User: The target is the molybdopterin synthase sulfur carrier subunit from Robiginitomaculum sp.

Target sequence: MQDITIQLFGAFRPLGATMALQVPKGASVHDVRAAFADNLPKDLHDLLEVSRFADERAVLAENAIVVENSKLAVLPPVSGG

Starting nanobody, numbered sequentially: QVQLVESGGGLVQAGGSLRLSCTASGRTSGIELMAWFRQAPGKERDRVSAIYVEIGLTWYHDSVKGRFTISRDNAKNTVYLQMNSLKPEDTAVYYCAADVWDYDAFRYVYDYWGQGTQVTVSS

This is the structural model for those sequences.
Amino acid sequence: MQDITIQLFGAFRPLGATMALQVPKGASVHDVRAAFADNLPKDLHDLLEVSRFADERAVLAENAIVVENSKLAVLPPVSGG
Amino acid sequence: QVQLVESGGGLVQAGGSLRLSCTASGRTSGIELMAWFRQAPGKERDRVSAIYVEIGLTWYHDSVKGRFTISRDNAKNTVYLQMNSLKPEDTAVYYCAADVWDYDAFRYVYDYWGQGTQVTVSS
Repeated sequence: MQDITIQLFGAFRPLGATMALQVPKGASVHDVRAAFADNLPKDLHDLLEVSRFADERAVLAENAIVVENSKLAVLPPVSGG
Repeated sequence: QVQLVESGGGLVQAGGSLRLSCTASGRTSGIELMAWFRQAPGKERDRVSAIYVEIGLTWYHDSVKGRFTISRDNAKNTVYLQMNSLKPEDTAVYYCAADVWDYDAFRYVYDYWGQGTQVTVSS
């Protein structure tokens, strides 16, 4: 298992500024999305489905592999693309 | 309320550079994304670049990628647009905008806009 931190934006923000998760080593963004969903009220699952994960440099593909102590953000859709 | 004030526009020859600034004041703690838009005469307003002010992730329209750089100074509540290798096609009024999460509409909205700053690139 490895630790990651997700910075929360938009409607996720009331859950806290960040959320810490543990995921298997070699986990993808897809796996992170699933782990995040397990800690999320059902009312936010539809928003999560259309949200994207990013690091400081880029929006990440679903198959991108995350590394230990990654700092990620979950980004709801924005106005104008 | 948030107020946005742009500066740095002007007249420049093709190939030149300008740096735009946008300073936010007021209740800025809810701002998550700041963006630059531009509107040329007879055209629609287009987003040029954006930055997530807390994480630093940036986005660029393809027409400016590699030439423009957006950056931030969170201590001053200011974002910058460094515009290099300017072309006559870049001539427009440039607007700063702030995107905030609207809990009633359950989406981001660009609630705050500056008055714009003119950039004119002559050949």

All structures and binding outcomes here are computed predictions, not assay results.

True or false: relative to the starting design, F106→V/Y108→H is predicted to favor binding.

Reply: False; it is predicted to disfavor binding. Binder F106 packs against target A11, L44 and L47, while binder Y108 covers target P76, P77 and V78 and hydrogen-bonds to S79 through its backbone. Both replacements offer less hydrophobic surface, and the mutant has no reliable pose. Either could be responsible.

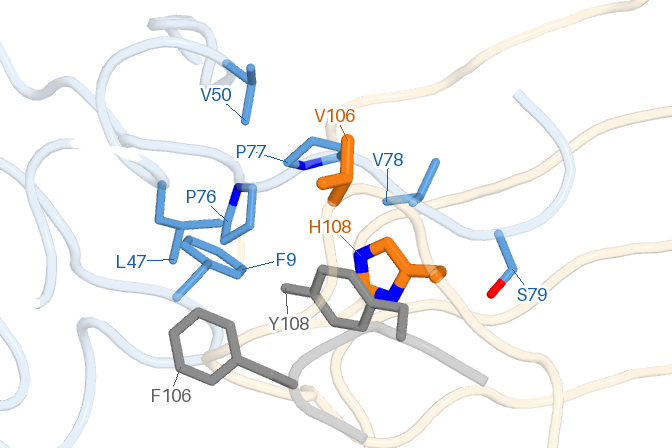
Y108→H and F106→V near target L47 and P76 to S79, with old side chains gray, new ones orange and target residues blue. Dashes in these pictures mark polar contacts in a single prediction; the text goes by what most predictions agree on, which may be fewer bonds.

User: Predicted verdict on L33→Y/G56→A?

Reply: Detrimental. Binder L33 rests on target V78, and binder G56 grazes target E56. No dependable pose emerges, so crowding by tyrosine or the loss of glycine's flexibility are only guesses.

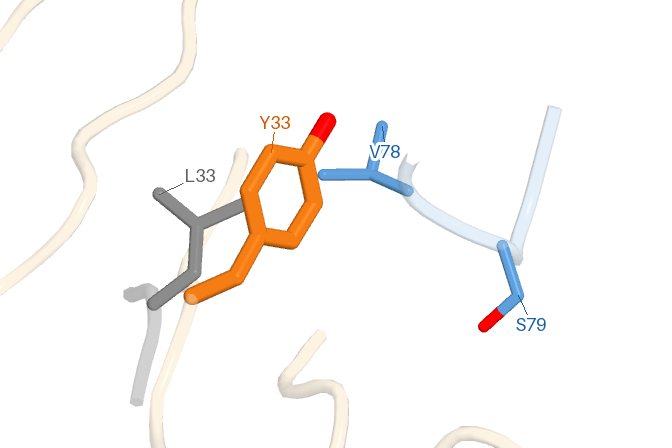
L33→Y beside target V78 and S79.

User: Does D99→I/D111→G push the predicted affinity up or down?

Reply: Up, by a lot, and this becomes the baseline. Binder D99 only brushes target V78 and S79, D111 has no stable contact, and neither replacement holds onto the target. Binder L33 even loses target V78, I55 loses target E56, and Y108 loses its bond to S79. The contacts don't explain the gain; removing two negative charges may suit the CDR3 loop.

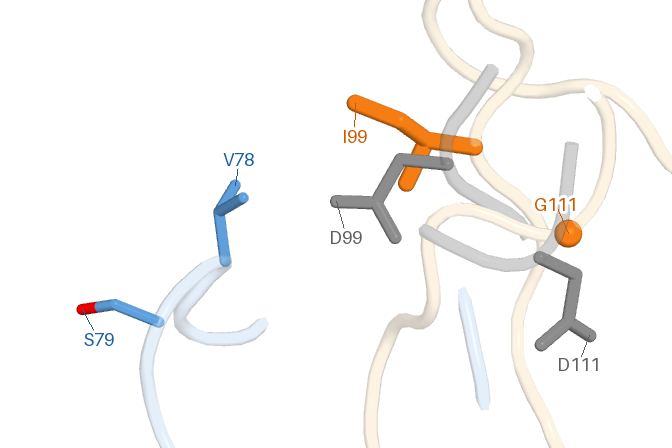
D99→I and D111→G with target V78 and S79.

User: Quick check on E32→S/R107→Y/Y108→K: predicted gain, loss or wash?

Reply: A large loss, with no trustworthy pose. Binder E32 packs on target F9, hydrogen-bonds to the G10 backbone and forms a salt bridge with R13. Serine is short and uncharged, while lysine at 108 brings charge to a nonpolar patch. Binder R107 has no lasting contact to lose.

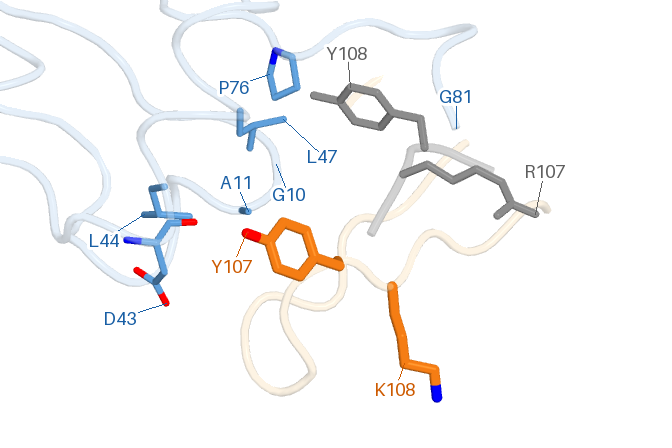
Y108→K and R107→Y with target A11, L44, L47 and P76.

User: How is modelled binding affected by E32→S/I55→H?

Reply: Very negatively, and the placement becomes uncertain. Binder E32 and I55 both lean on target F9, so smaller or more polar replacements may uncover that ring, besides removing the salt bridge to target R13.

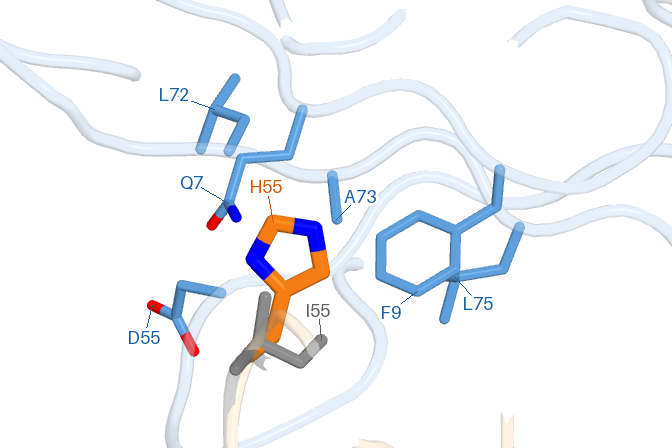
I55→H near target Q7, F9, A73 and L75.

User: Is E32→T/W101→I/Y108→W predicted to impair binding?

Reply: Yes, severely, leaving no convincing pose. Binder W101 spans target G10, A11, L47 and P76, a surface isoleucine probably cannot cover. The E32 charge also goes and position 108 grows, so the blame can't be assigned.

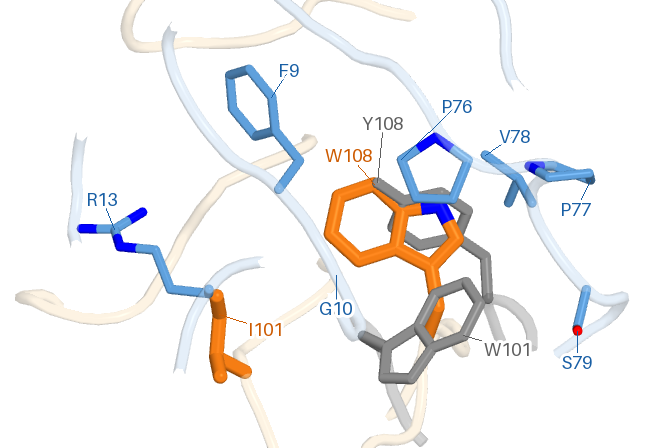
Y108→W and W101→I with target F9, G10 and P76 to S79.

User: True or false: S29→I/E32→Q would favor binding in the model.

Reply: False; the model disfavors it. Binder Q32 still packs on target F9 but loses the bonds to G10 and R13, which suggests the carboxylate matters. Binder S29 skims R13, whereas I29 makes no stable contact.

The interface also shifts. Binder Y52 and I55 leave target F9, and Y103 loses its bond to target G10. Binder Y108 picks up both of those partners, and R107 meets target S79.

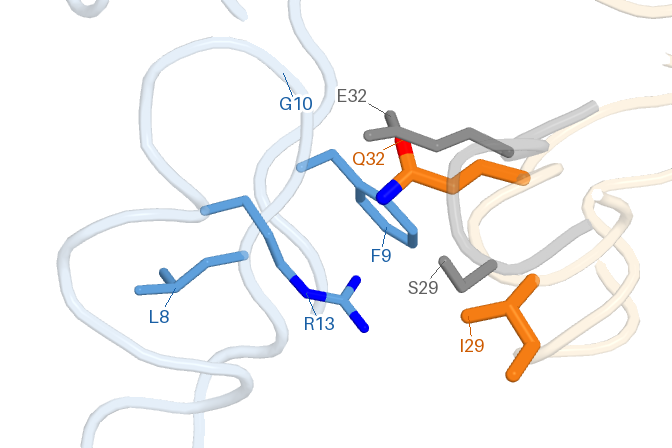
E32→Q and S29→I beside target F9, G10 and R13.

User: What is the computed verdict on E32→G/Y108→M?

Reply: Strongly detrimental, without a settled pose. Glycine removes the side chain that engages target F9, G10 and R13. Methionine is hydrophobic but lacks the flat ring that likely suits target P76 and P77.

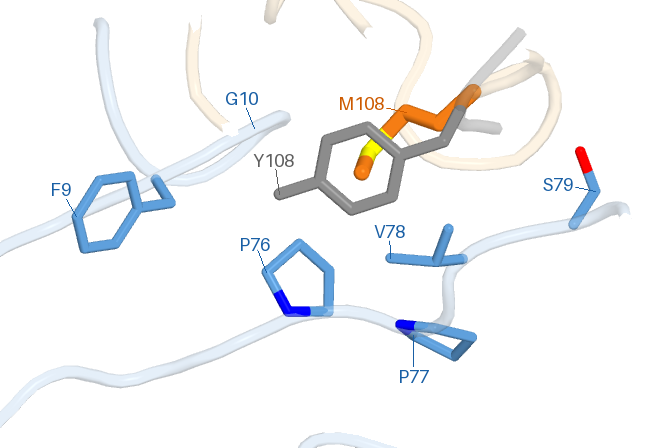
Y108→M near target P76, P77 and V78.

User: Would you expect L57→W/Y103→R to move affinity up or down?

Reply: Sharply down, in the prediction, and no clear pose is found. Binder L57 sits against target A58, where tryptophan may be too bulky. Binder Y103 bonds to the target G10 backbone and packs on A11 and P14; arginine would replace that ring with a positive charge near target R13.

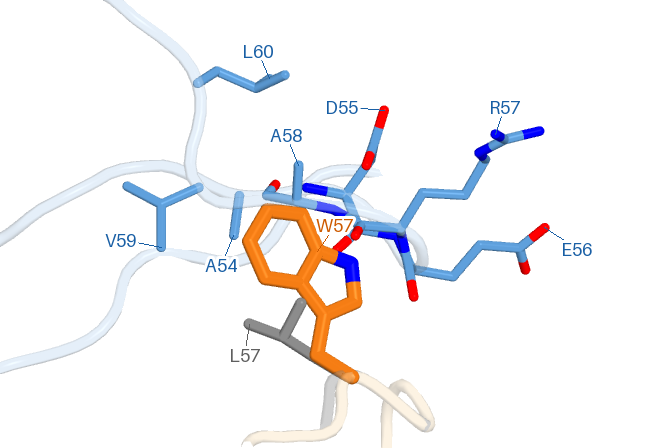
L57→W alongside target A54 to L60.

User: E32→L/G56→T/R107→Y: gain, loss or wash in the model?

Reply: A heavy loss, with the binder's position unresolved. Leucine could in principle pack on target F9, but cannot reproduce the polar bonds of binder E32. Binder G56 and R107 contribute little direct contact, though changing them may disturb their loops.

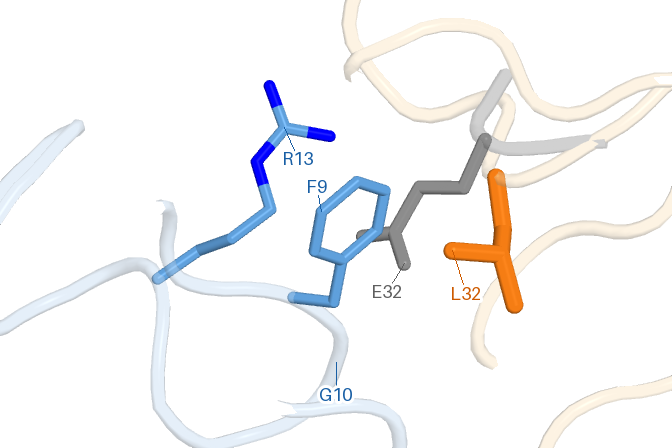
E32→L with target F9, G10 and R13.

User: What does D104→A/F106→G do to predicted binding?

Reply: It improves it, giving a new baseline. Binder F106 gives up its packing on target A11 and L47, neither A104 nor G106 makes a stable contact, and binder L33 regains target V78. Shedding another acid or freeing the loop might help, but the two are not separated. F106 appears dispensable here, which casts suspicion on Y108→H in the first mutant.

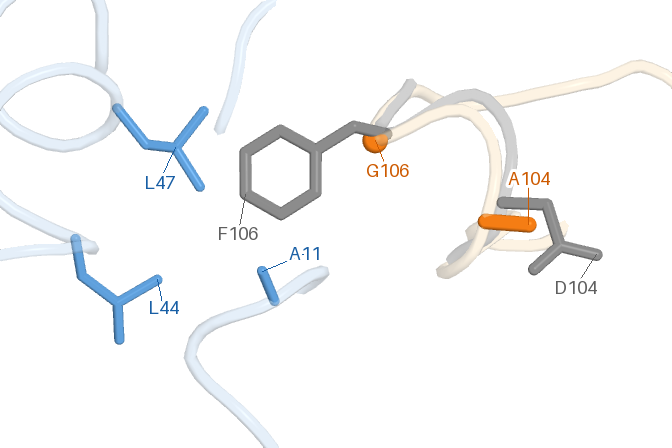
F106→G and D104→A near target A11, L44 and L47.

User: Does L33→E/L57→P impair modelled binding?

Reply: Yes, badly, and no reliable pose remains. The binder's two leucines pack on target V78 and A58. Glutamate would put charge against the valine, and proline may distort the CDR2 backbone.

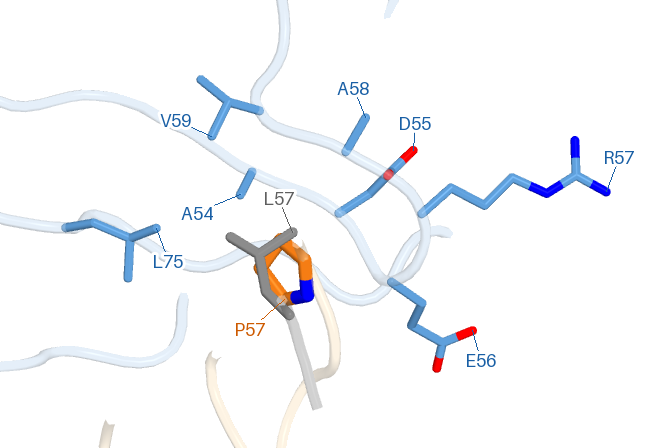
L57→P near target R57, A58 and V59.

User: True or false: I55→N/W101→N is expected to favor binding.

Reply: False; it is expected to disfavor it greatly, with no firm placement. Small polar amides probably cannot replace the packing of binder I55 on target F9, or of W101 across target G10, A11, L47 and P76.

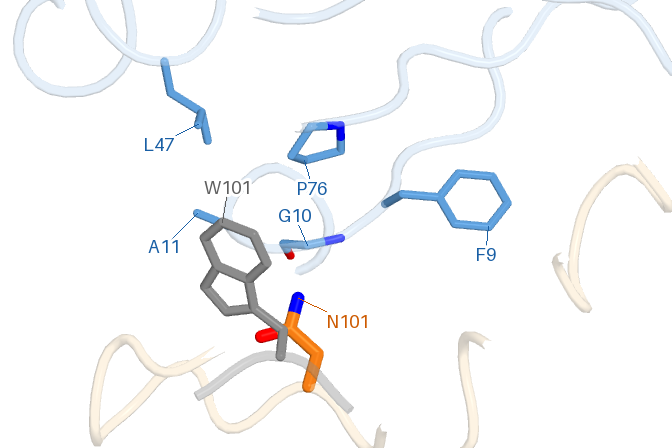
W101→N with target G10, A11, L47 and P76.

User: And the predicted verdict on S29→W/Y103→Q?

Reply: Highly detrimental. Binder Y103 bonds to the target G10 backbone and packs on P14, whereas Q103 merely grazes A11 and P14. Binder W29 finds no stable contact in place of serine's light touch on target R13. Losing the tyrosine is the likelier cause, although it isn't tested alone.

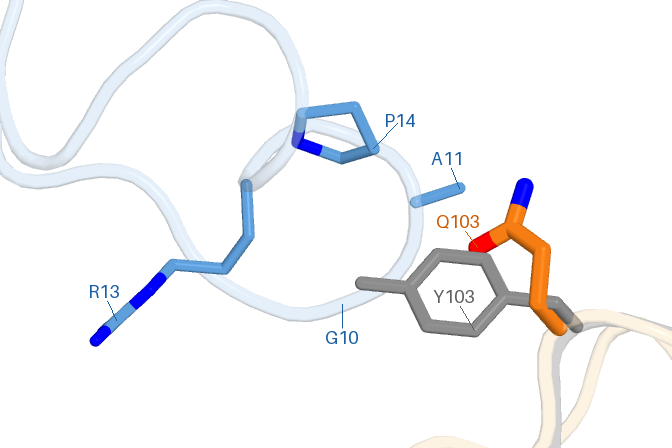
Y103→Q beside target G10, A11, R13 and P14.

User: Which way does E32→I/L33→F/G56→E push computed affinity?

Reply: Far down, with no dependable pose. Isoleucine cannot make the hydrogen bond from binder E32 to target G10, and phenylalanine may crowd target V78. The binder's new glutamate at 56 could also repel the target's own E56.

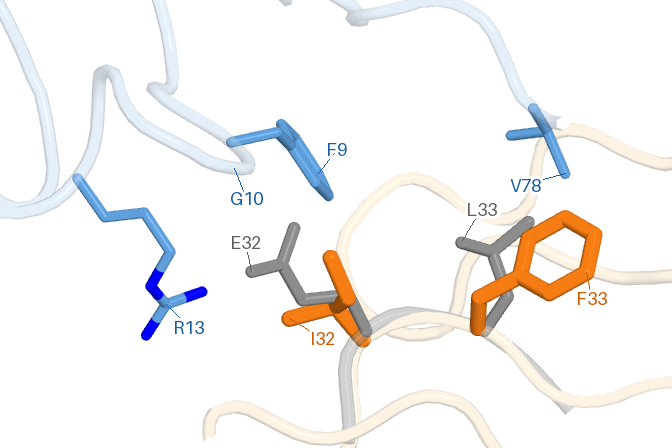
E32→I and L33→F with target F9, G10, R13 and V78.

User: Is I55→S/L57→Y/Y108→G a predicted gain, loss or wash?

Reply: A major loss, and the pose is uncertain. Serine and glycine strip away the side chains covering target F9 and P76 to V78, while tyrosine adds bulk at target A58. Any of these could contribute.

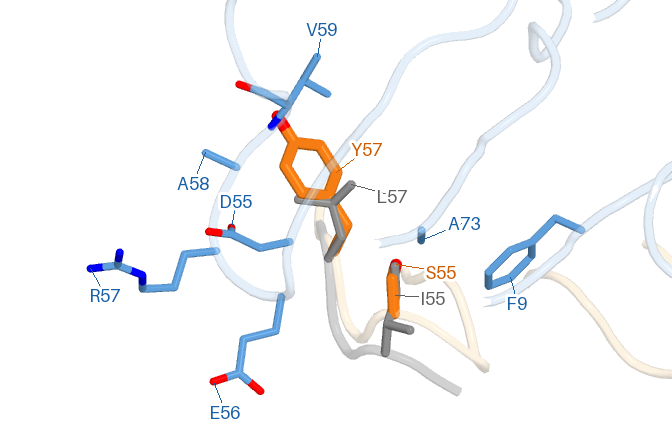
L57→Y and I55→S near target F9, A58 and A73.

User: How does modelled binding respond to E32→I/Y52→R/I55→F?

Reply: Very negatively, with no credible pose. All three original binder residues touch target F9, and Y52 also packs on target L75. Adding charge and reshaping the side chains around that ring plausibly spoils the fit.

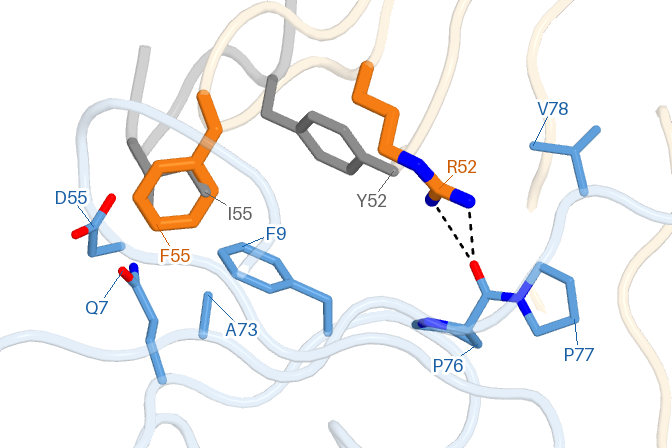
I55→F and Y52→R with target Q7, F9, A73 and V78.

User: Would E32→L/G56→R/Y108→E impair binding, as predicted?

Reply: Yes, predicted binding suffers greatly, and no pose stands out. Arginine might in principle pair with target E56, which binder G56 just brushes. But leucine forfeits the hydrogen bond to target G10, and glutamate is a poor chemical match for target P76 to V78.

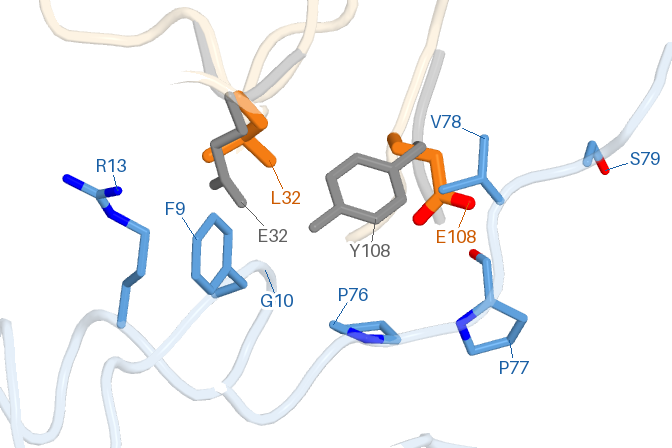
Y108→E and E32→L with target F9, G10, R13 and P76 to V78.

User: True or false: G30→S/V53→P/Y110→D is predicted to favor binding.

Reply: True, and it becomes the baseline. Binder Y110 loses its hydrogen bond to the target S79 backbone, and none of the new residues makes a lasting contact. The contacts offer no explanation; serine and proline might steady CDR1 and CDR2.

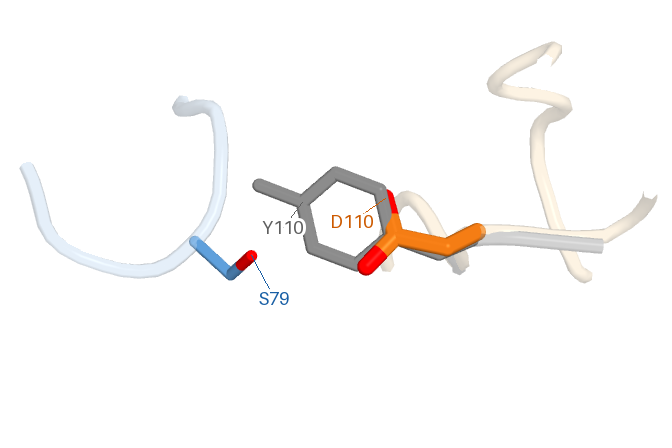
Y110→D beside target S79.

User: Which design is best overall, and what does this target want?

Reply: That mutant is best, with a confidently modelled interface and far better predicted binding than the start. It carries G30→S/V53→P/D99→I/D104→A/F106→G/Y110→D/D111→G.

Final sequence: QVQLVESGGGLVQAGGSLRLSCTASGRTSSIELMAWFRQAPGKERDRVSAIYPEIGLTWYHDSVKGRFTISRDNAKNTVYLQMNSLKPEDTAVYYCAAIVWDYAAGRYVDGYWGQGTQVTVSS

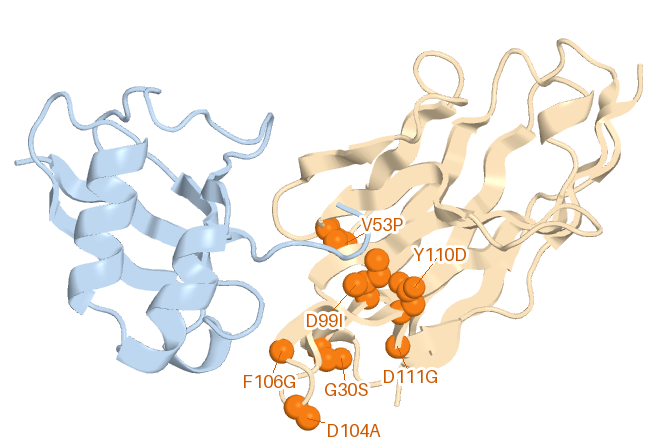
The whole final complex, with the target pale blue, the binder pale orange and side chains that differ from the start as orange spheres.

The predictions favor acids at binder 32 and 54, both pairing with target R13, with E32 also bonding to the target G10 backbone and E54 to Q7. They favor hydrophobic packing from binder Y52 and I55 on target F9, and from leucines at 33 and 57 on target V78 and A58. In CDR3 they favor aromatics: W101 across target G10, A11, L47 and P76, Y103 at G10, A11 and P14, and Y108 on P76 to V78. Binder framework R47 adds a hydrogen bond to the target S79 backbone.

They disfavor mutants that remove the E32 charge, replace those aromatics, or make the aliphatic contacts polar or bulkier. The gains come from changes around this core, including removing the CDR3 aspartates at 99, 104 and 111, although one gain adds an aspartate at 110. Substitutions always come in groups, so each position's role is an inference, and binder R47 and E54 are never varied.